# Designing a nanobody against the sulfurtransferase GlpE

The target is the thiosulfate sulfurtransferase GlpE from Usitatibacter.

Target sequence: MANAPVVREIPATELKAMFDRGETFELIDVRTRAERSIAEIHGSRLLDQGSYDALTQLDHDTPLVFTCHHGERSRQAAQHFAQLGFENVSNVSDGIDGWSLSVDPGVRRY

Starting nanobody, numbered sequentially along the chain: QVQLQESGGGLVQAGGSLRLSCKASGIIFSIHTMTWYRQAPGKERELVALITSEGSTYTVDSVKGRFTISRDNVQNTVYLEMNNLKPEDTAVYYCNAETEDNLGSYWGQGTQVTVSS

A model of the two together, with the target as the first chain:
């Protein structure tokens, strides 16, 4: 039987722990450019046409972590990449808002 | 063809109010983040306020409490309610639409706001 696509839901505190452990992964910000100009998680890259094309060419065992404002938009993007065959896909369930609240209060909320 | 049309600008005395509108056509308005930018003569274009497709809003500190952004997804229109206007608010105001995946970005032609002291 084919495996169903699986996206792990992780809080912003687990994303911080992944950075602290030195784990290798792609962190993808699926917010708009205007939103990113307010604040961003350091180490993230914006999803656009160019980065989408680059990401889809990665080996499917590449760990991918998706984030947005509150986790809803990024869940949809994460599910899309899991359906493309990526085997290690996570969604930051509380988004950059959760990152600001629980990890880095220097990141502006909106 | 995508069009964003700003309106509602003009000349106003300091302390006055204006409401800017930006009507969109040729896009699926409800999935776009709508943003107001402004550009004063000799300065860089700057973000003023935005509203996401989900309804979250942000306004920059210099206009917080004076400017309110809102949207009407039935009329495909975004608004900027500007109160207690100051001469430093004088600028051309531009409407911008972006999808959350950044595959589309569209701009209006701008509307002039002039605040006299």
């Amino acid at each position: 039987m084919a495996n169903a696509p699986v996206v792990r839901e992780i809080p912003a505190t687990e994303l911080k722990a992944m950075f602290d452990r030195g784990e290798t992964f792609e962190l993808i910000d699926v917010r708009t450019r205007a939103e990113r100009s307010i604040a961003e998680i350091h180490g993230s890259r914006l999803l656009d046409q160019g980065s989408y094309d680059a990401l889809t060419q990665l080996d499917h065992d590449t760990p991918l972590v998706f984030t947005c404002h509150h986790g809803e938009r990024s869940r949809q993007a994460a599910q899309h990449f899991a359906q493309l065959g990526f085997e290690n896909v996570s969604n930051v369930s509380d988004g950059i808002d959760g990152w600001s609240l629980s990890v880095d209060p220097g990141v502006r909320r909106y | 063809q995508v069009q964003l049309q700003e309106s509602g600008g003009g000349l106003v005395q300091a302390g006055g109010s204006l409401r800017l509108s930006c009507k969109a056509s040729g896009i699926i308005f409800s999935i776009h983040t709508m943003t107001w930018y402004r550009q004063a003569p000799g300065k860089e274009r700057e973000l003023v306020a935005l509203i996401t497709s989900e309804g979250s809003t942000y306004t920059v500190d210099s206009v917080k409490g004076r400017f309110t952004i809102s949207r009407d997804n039935v009329q495909n229109t975004v608004y900027l309610e500007m109160n207690n206007l100051k001469p430093e608010d004088t600028a051309v105001y531009y409407c911008n639409a972006e999808t959350e995946d950044n595959l589309g970005s569209y701009w209006g032609q701008g509307t002039q706001v002039t605040v006299s002291s």

Every structure and outcome here is computed, and none has been confirmed by experiment.

## CDR2 and CDR1 near target E35 and T32

For binding to the target, is the T52N variant an upgrade or a downgrade? Prediction: a large upgrade.

In CDR2, the binder's T52 rests against target E35. Asparagine hydrogen bonds to both E35 and H69, probably because its amide reaches farther than the threonine hydroxyl. Binder E54 loses some packing against target R73, but the trade appears worthwhile. This variant becomes the parent sequence, the one on which the next step builds.

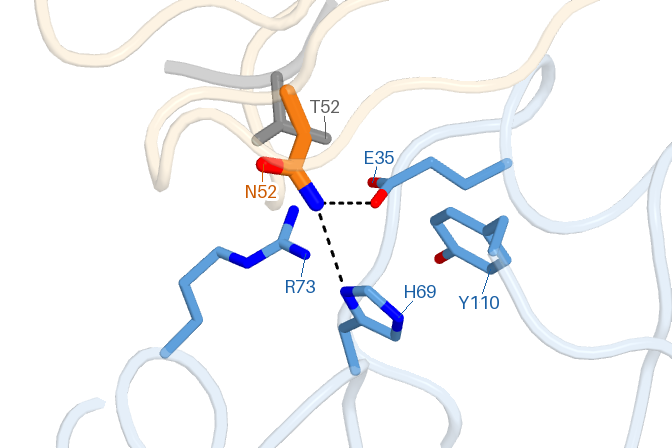
T52N with target E35, H69, R73 and Y110, showing the old side chain in gray, the new one in orange and target residues in blue. Dashes in these pictures mark polar contacts in a single prediction; the text counts only contacts that most of the models share.

H32A: keep or toss, binding-wise? Prediction: keep; binding improves.

Neither histidine nor alanine at this CDR1 position makes steady contact with the target. Elsewhere, packing against target R33 passes from binder N102 to binder E98. The smaller residue may let the loops settle differently, though the contacts do not really explain the gain. H32A joins the parent sequence.

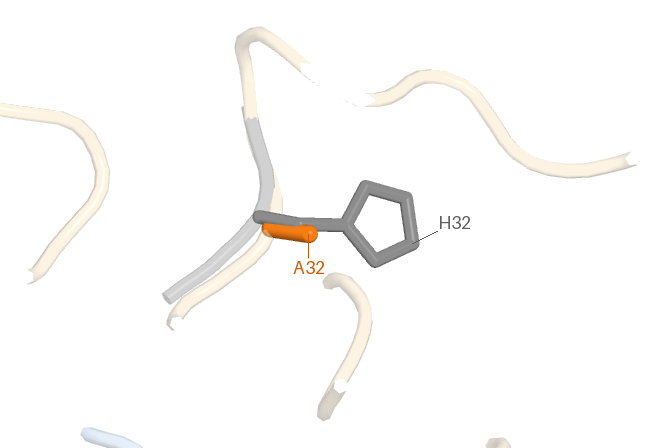
H32A, with no target residue near enough to draw.

If T33H were made, would binding to the target suffer? Prediction: yes, severely.

The binder's T33, in CDR1, lies against target T32. Histidine keeps that contact and also reaches R73, while binder L47 meets target A34 and binder D101 meets target L47. Added contacts are evidently no guarantee of a better fit, and the ring may be too bulky for this spot. Threonine stays.

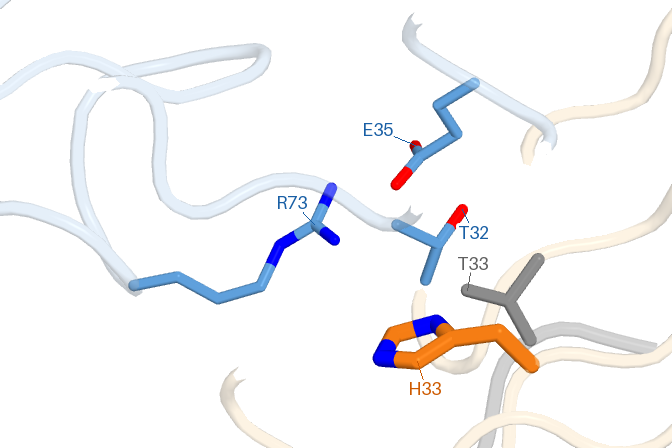
T33H with target T32, E35 and R73.

Is N52G an upgrade or a downgrade for binding? Prediction: a large downgrade.

Glycine removes the amide that bonds to target E35 and H69, and it can make a loop more flexible. The variant has no reliable modelled pose, so its contacts cannot be read. The result suggests that N52 is an anchor, and the parent sequence retains it.

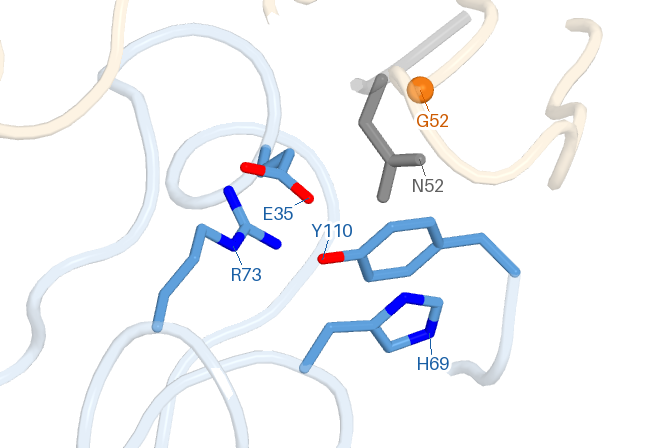
N52G with target E35, H69, R73 and Y110.

## CDR3 along the target's helices

Keep or toss E98S, as far as binding goes? Prediction: toss; binding worsens sharply.

The binder's E98, in CDR3, lies along target T32 and R33, hydrogen bonding to T32 and to the backbone of R33 and A34. Those last residues begin a helix, where exposed backbone NH groups typically welcome a carboxylate. Serine is short and uncharged, so it probably cannot fill that role, and no trustworthy pose emerges.

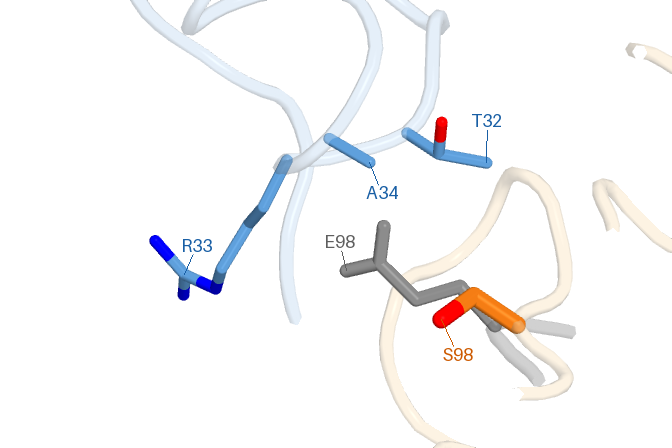
E98S with target T32, R33 and A34.

Would binding suffer with D101W? Prediction: no, it would actually improve.

Aspartate at this CDR3 position only grazes target L47, D48 and Q49. Tryptophan settles against target L47, Y52, A77 and H80, a patch whose aliphatic and aromatic groups plausibly suit a broad ring better than a small charge. Binder Y58 also gains a hydrogen bond to target R108, and binder N102 gains contact with target L46. D101W enters the parent sequence.

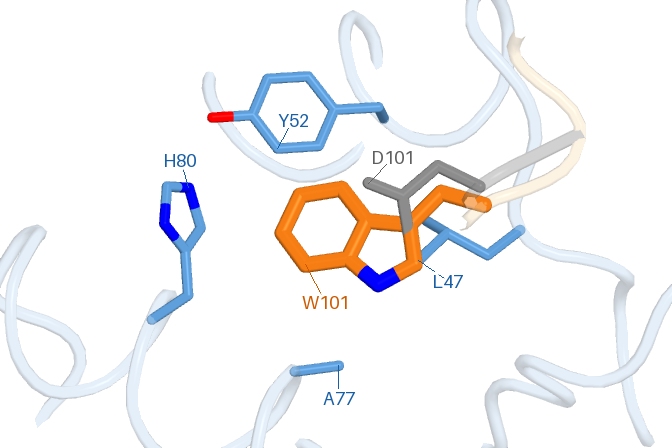
D101W with target L47, Y52, A77 and H80.

## Polar positions in CDR2 and CDR3

For binding, is the S56A variant an upgrade or a downgrade? Prediction: neither; a sideways move.

The binder's S56, in CDR2, brushes target H69 and H70, and alanine just brushes H69. The hydroxyl seems to contribute little. With nothing gained, the parent sequence is unchanged.

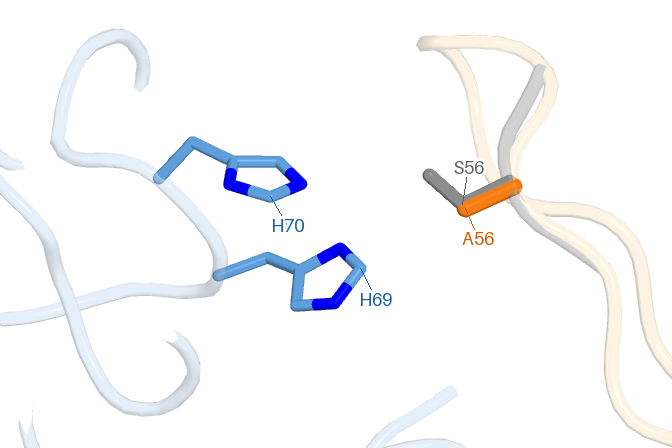
S56A with target H69 and H70.

E54Q: keep or toss, binding-wise? Prediction: either; binding is about the same.

The binder's E54, also in CDR2, forms a salt bridge with target R73. Glutamine has the same length without the charge, and makes only glancing contact with E72 and R73. The salt bridge therefore looks dispensable, as those exposed to water often are. The parent sequence stays with glutamate.

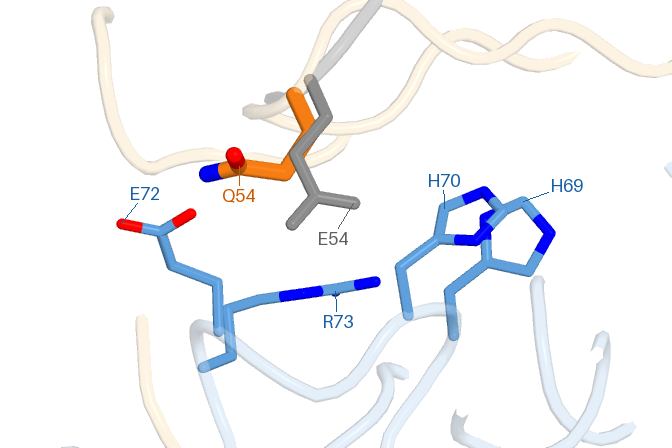
E54Q with target H69, H70, E72 and R73.

If E98N were made, would binding suffer? Prediction: yes, it would.

Asparagine still touches target T32, but glutamate's hydrogen bonds to T32 and to the R33 and A34 backbone are gone. Farther away, binder L50 loses its packing against target I38, as does binder Y58 against R108. Asparagine is less damaging than serine, yet both results suggest that this site needs glutamate's reach, its charge or both. E98 remains.

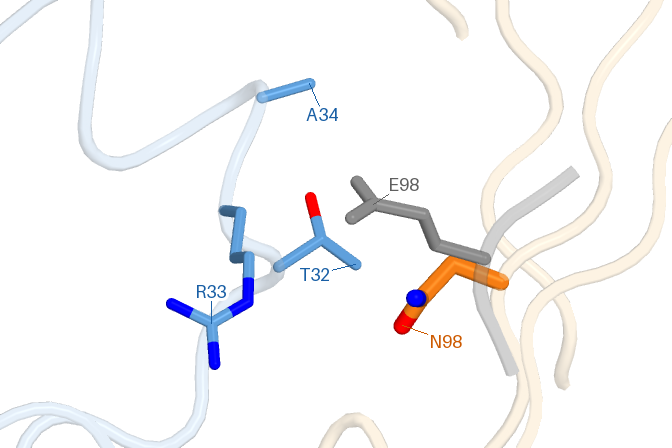
E98N with target T32, R33 and A34.

Does N52Y make for an upgrade or a downgrade in binding? Prediction: a steep downgrade.

Tyrosine at binder position 52 still hydrogen bonds to target E35 and presses against E35 and R73, but the bond to H69 disappears. Binder L50 loses its hold on target E35 and I38, and binder E54 loses its salt bridge.

Binder L47 now touches target I38, and binder D61 and E98 form salt bridges with target R108 and R33, respectively, but these do not compensate. The large ring probably pushes the interface out of register, so asparagine stays.

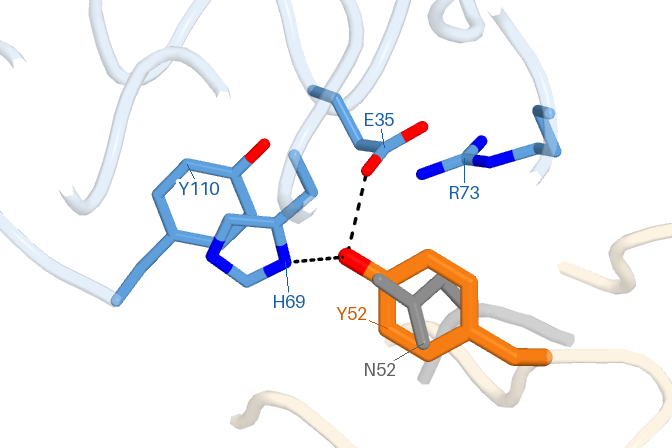
N52Y with target E35, H69, R73 and Y110.

For binding, is E54N one to keep or to toss? Prediction: toss; binding is much worse.

Asparagine gives up the salt bridge to target R73 and finds no lasting contact of its own. Binder N52 also loses its hydrogen bond to target H69, and binder N102 its contact with target L46. Since uncharged glutamine is tolerated here, charge alone cannot be the reason. The shorter side chain may instead unsettle CDR2 and the nearby N52 anchor.

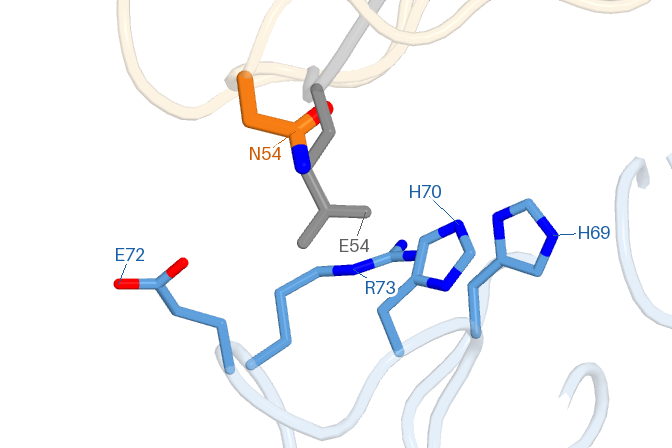
E54N with target H69, H70, E72 and R73.

## The target's I38 patch and the periphery

Would Y58L make binding suffer? Prediction: yes, binding would weaken.

The binder's Y58, in CDR2, lies against target I38, R108 and Y110 and hydrogen bonds to R108. Leucine holds on to I38 and Y110 but loses R108, which forms a salt bridge with binder D61 instead. A flat ring probably suits the arginine better than a branched side chain does. Tyrosine is retained.

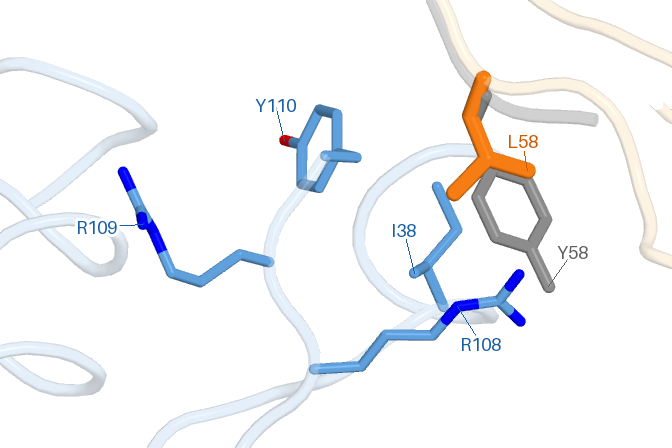
Y58L with target I38, R108, R109 and Y110.

For binding to the target, is S30R an upgrade or a downgrade? Prediction: neither; little changes.

At this CDR1 position, neither serine nor the much longer arginine engages the target steadily. The added charge presumably sits in solvent, and the mutation is not carried forward.

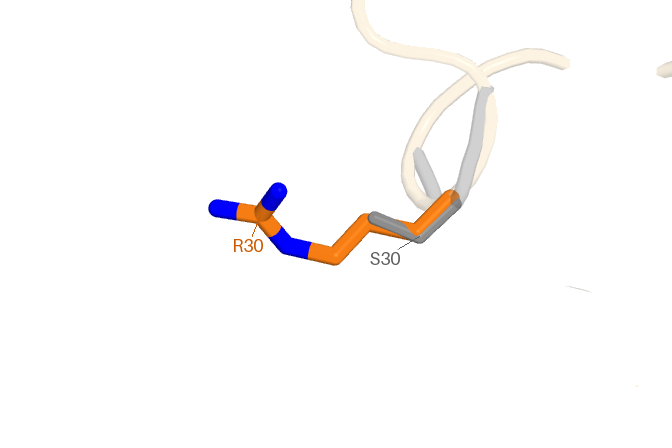
S30R, with no target residue close enough to show.

Y58F: keep or toss, binding-wise? Prediction: either; binding is essentially unaffected.

Phenylalanine lacks the hydroxyl and loses the hydrogen bond to target R108, while preserving the packing against I38, R108 and Y110. Set beside Y58L, this suggests that the aromatic ring matters more than the hydrogen bond. The parent sequence keeps Y58.

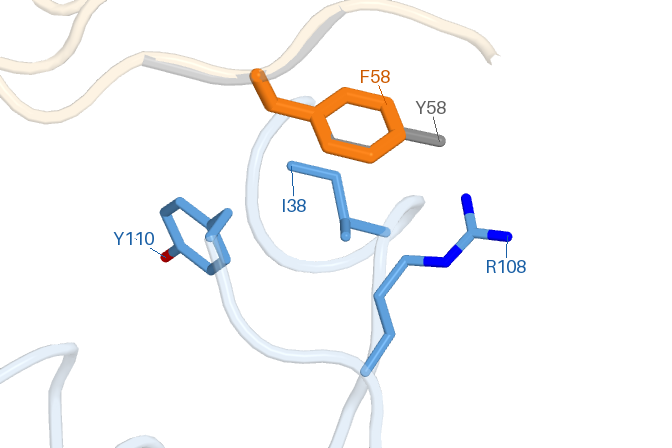
Y58F with target I38, R108 and Y110.

If S105T were made, would binding suffer? Prediction: no, it would hold steady.

This CDR3 position has no persistent target contact as serine or as threonine. The extra methyl group apparently has nothing to meet, and serine stays.

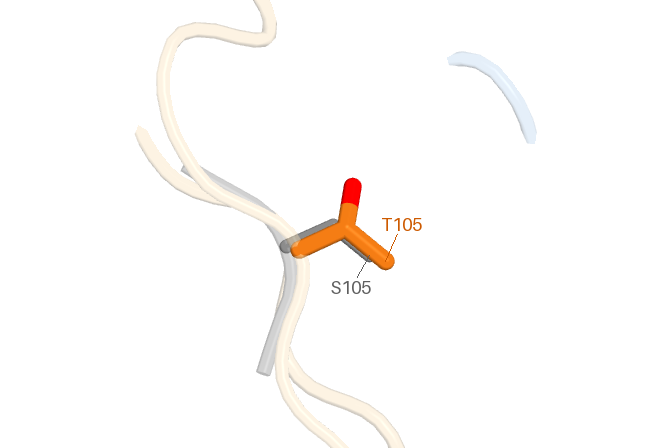
S105T, with no target residue within drawing range.

## The CDR3 loop and the CDR2 flank

Is the N102R variant an upgrade or a downgrade for binding? Prediction: a downgrade.

The binder's N102, in CDR3, hydrogen bonds to the backbone of target R31, R33 and L47 and nestles against T32, L46 and D48. Arginine gives all this up for a light touch on Q76.

Binder W101 leaves target L47 and picks up V30 and Q76, while binder E100 meets target R73. Binder E54 loses its salt bridge, and binder E98 its hydrogen bond to target T32. Arginine is probably too long for a niche that fits a compact amide, forcing the loop to shift. N102 stays.

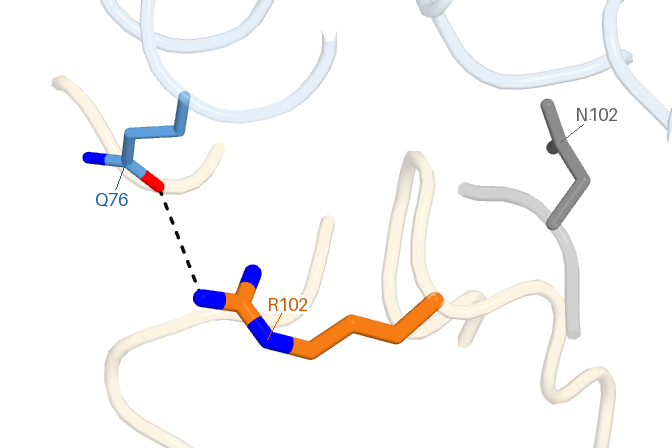
N102R with target Q76, the old binder overlaid on the new pose.

Keep or toss L103I, in binding terms? Prediction: either; binding is much the same.

The binder's L103, in CDR3, leans on target Q49, whereas isoleucine makes no steady contact. That touch on a polar side chain seems to be worth little. The parent sequence retains leucine.

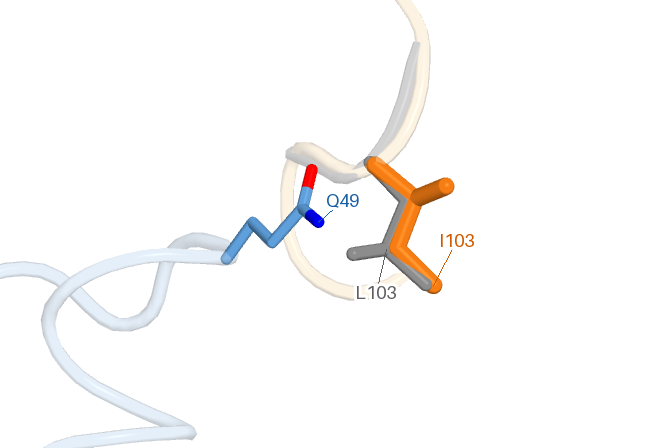
L103I with target Q49.

Would binding suffer if S56Y were made? Prediction: no, it would stay about level.

Tyrosine turns serine's faint contact with target H69 and H70 into real packing, yet brings no clear benefit. With alanine also tolerated, this CDR2 position looks like a permissive edge of the interface. The mutation is not adopted.

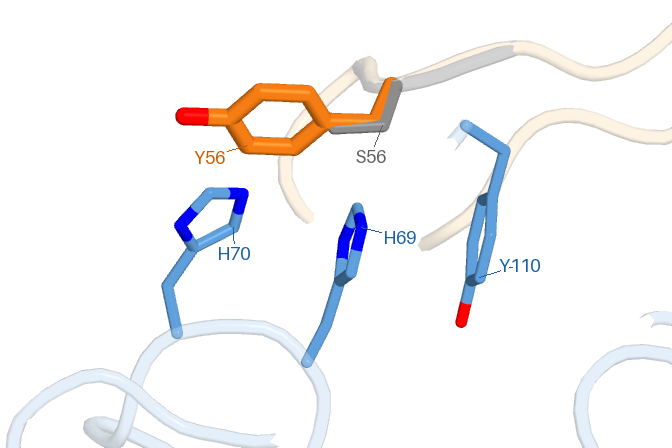
S56Y with target H69, H70 and Y110.

For binding, is Y58K an upgrade or a downgrade? Prediction: a downgrade.

Lysine still reaches target I38 and Y110, but it replaces tyrosine's packing and hydrogen bond at R108 with a positive charge close to that arginine. Repulsion may contribute, although neutral leucine also falls short, so the missing ring is the likelier common cause. Y58 stays.

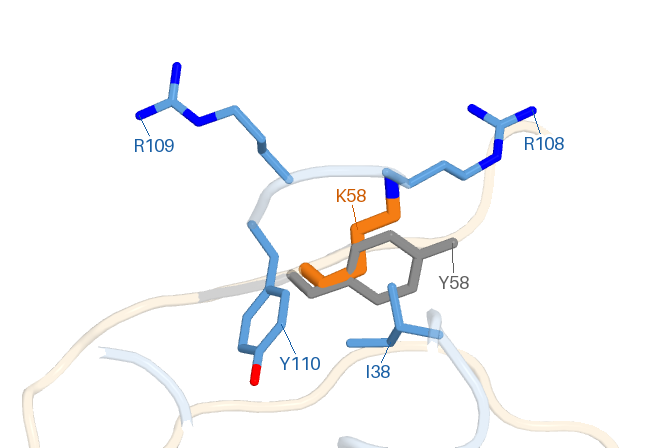
Y58K with target I38, R108, R109 and Y110.

## What the target wants from a binder

The best design carries H32A/T52N/D101W. It has a confidently modelled interface and is predicted to bind far better than the starting nanobody.

Final sequence: QVQLQESGGGLVQAGGSLRLSCKASGIIFSIATMTWYRQAPGKERELVALINSEGSTYTVDSVKGRFTISRDNVQNTVYLEMNNLKPEDTAVYYCNAETEWNLGSYWGQGTQVTVSS

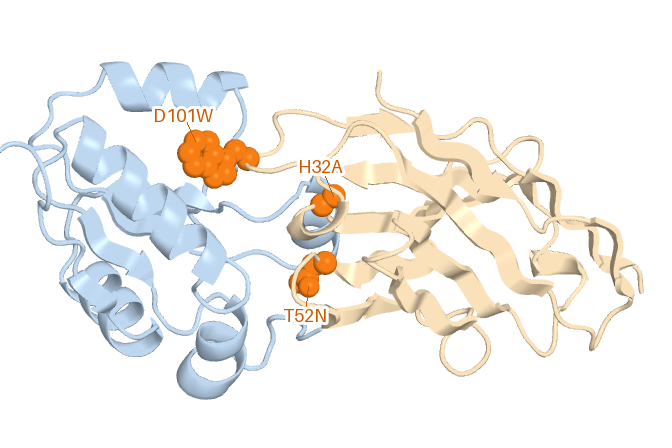
The whole final complex, with the target in pale blue, the binder in pale orange and side chains that differ from the start as orange spheres.

The predictions favor polar anchors of the right size: binder N52 for target E35 and H69, binder E98 for target T32 and the R33 and A34 backbone, and binder N102 for the backbone of target R31, R33 and L47.

They also favor aromatic side chains on two patches. Tryptophan at binder position 101 covers target L47, Y52, A77 and H80, while tyrosine or phenylalanine at 58 meets target I38, R108 and Y110. Binder L50 lies against target A34, E35 and I38, though no step varies it.

Among the other binder positions, 54 does best with glutamate or glutamine, 33 prefers threonine to histidine, and 32 prefers alanine to histidine for reasons that remain unclear. Positions 30, 56, 103 and 105 accept the mutations tried without predicted gain.

The predictions argue against shortening the binder's side chains at 54 or 98, stripping the one at 52, adding bulk at 33, 52 or 102, and removing the ring at 58.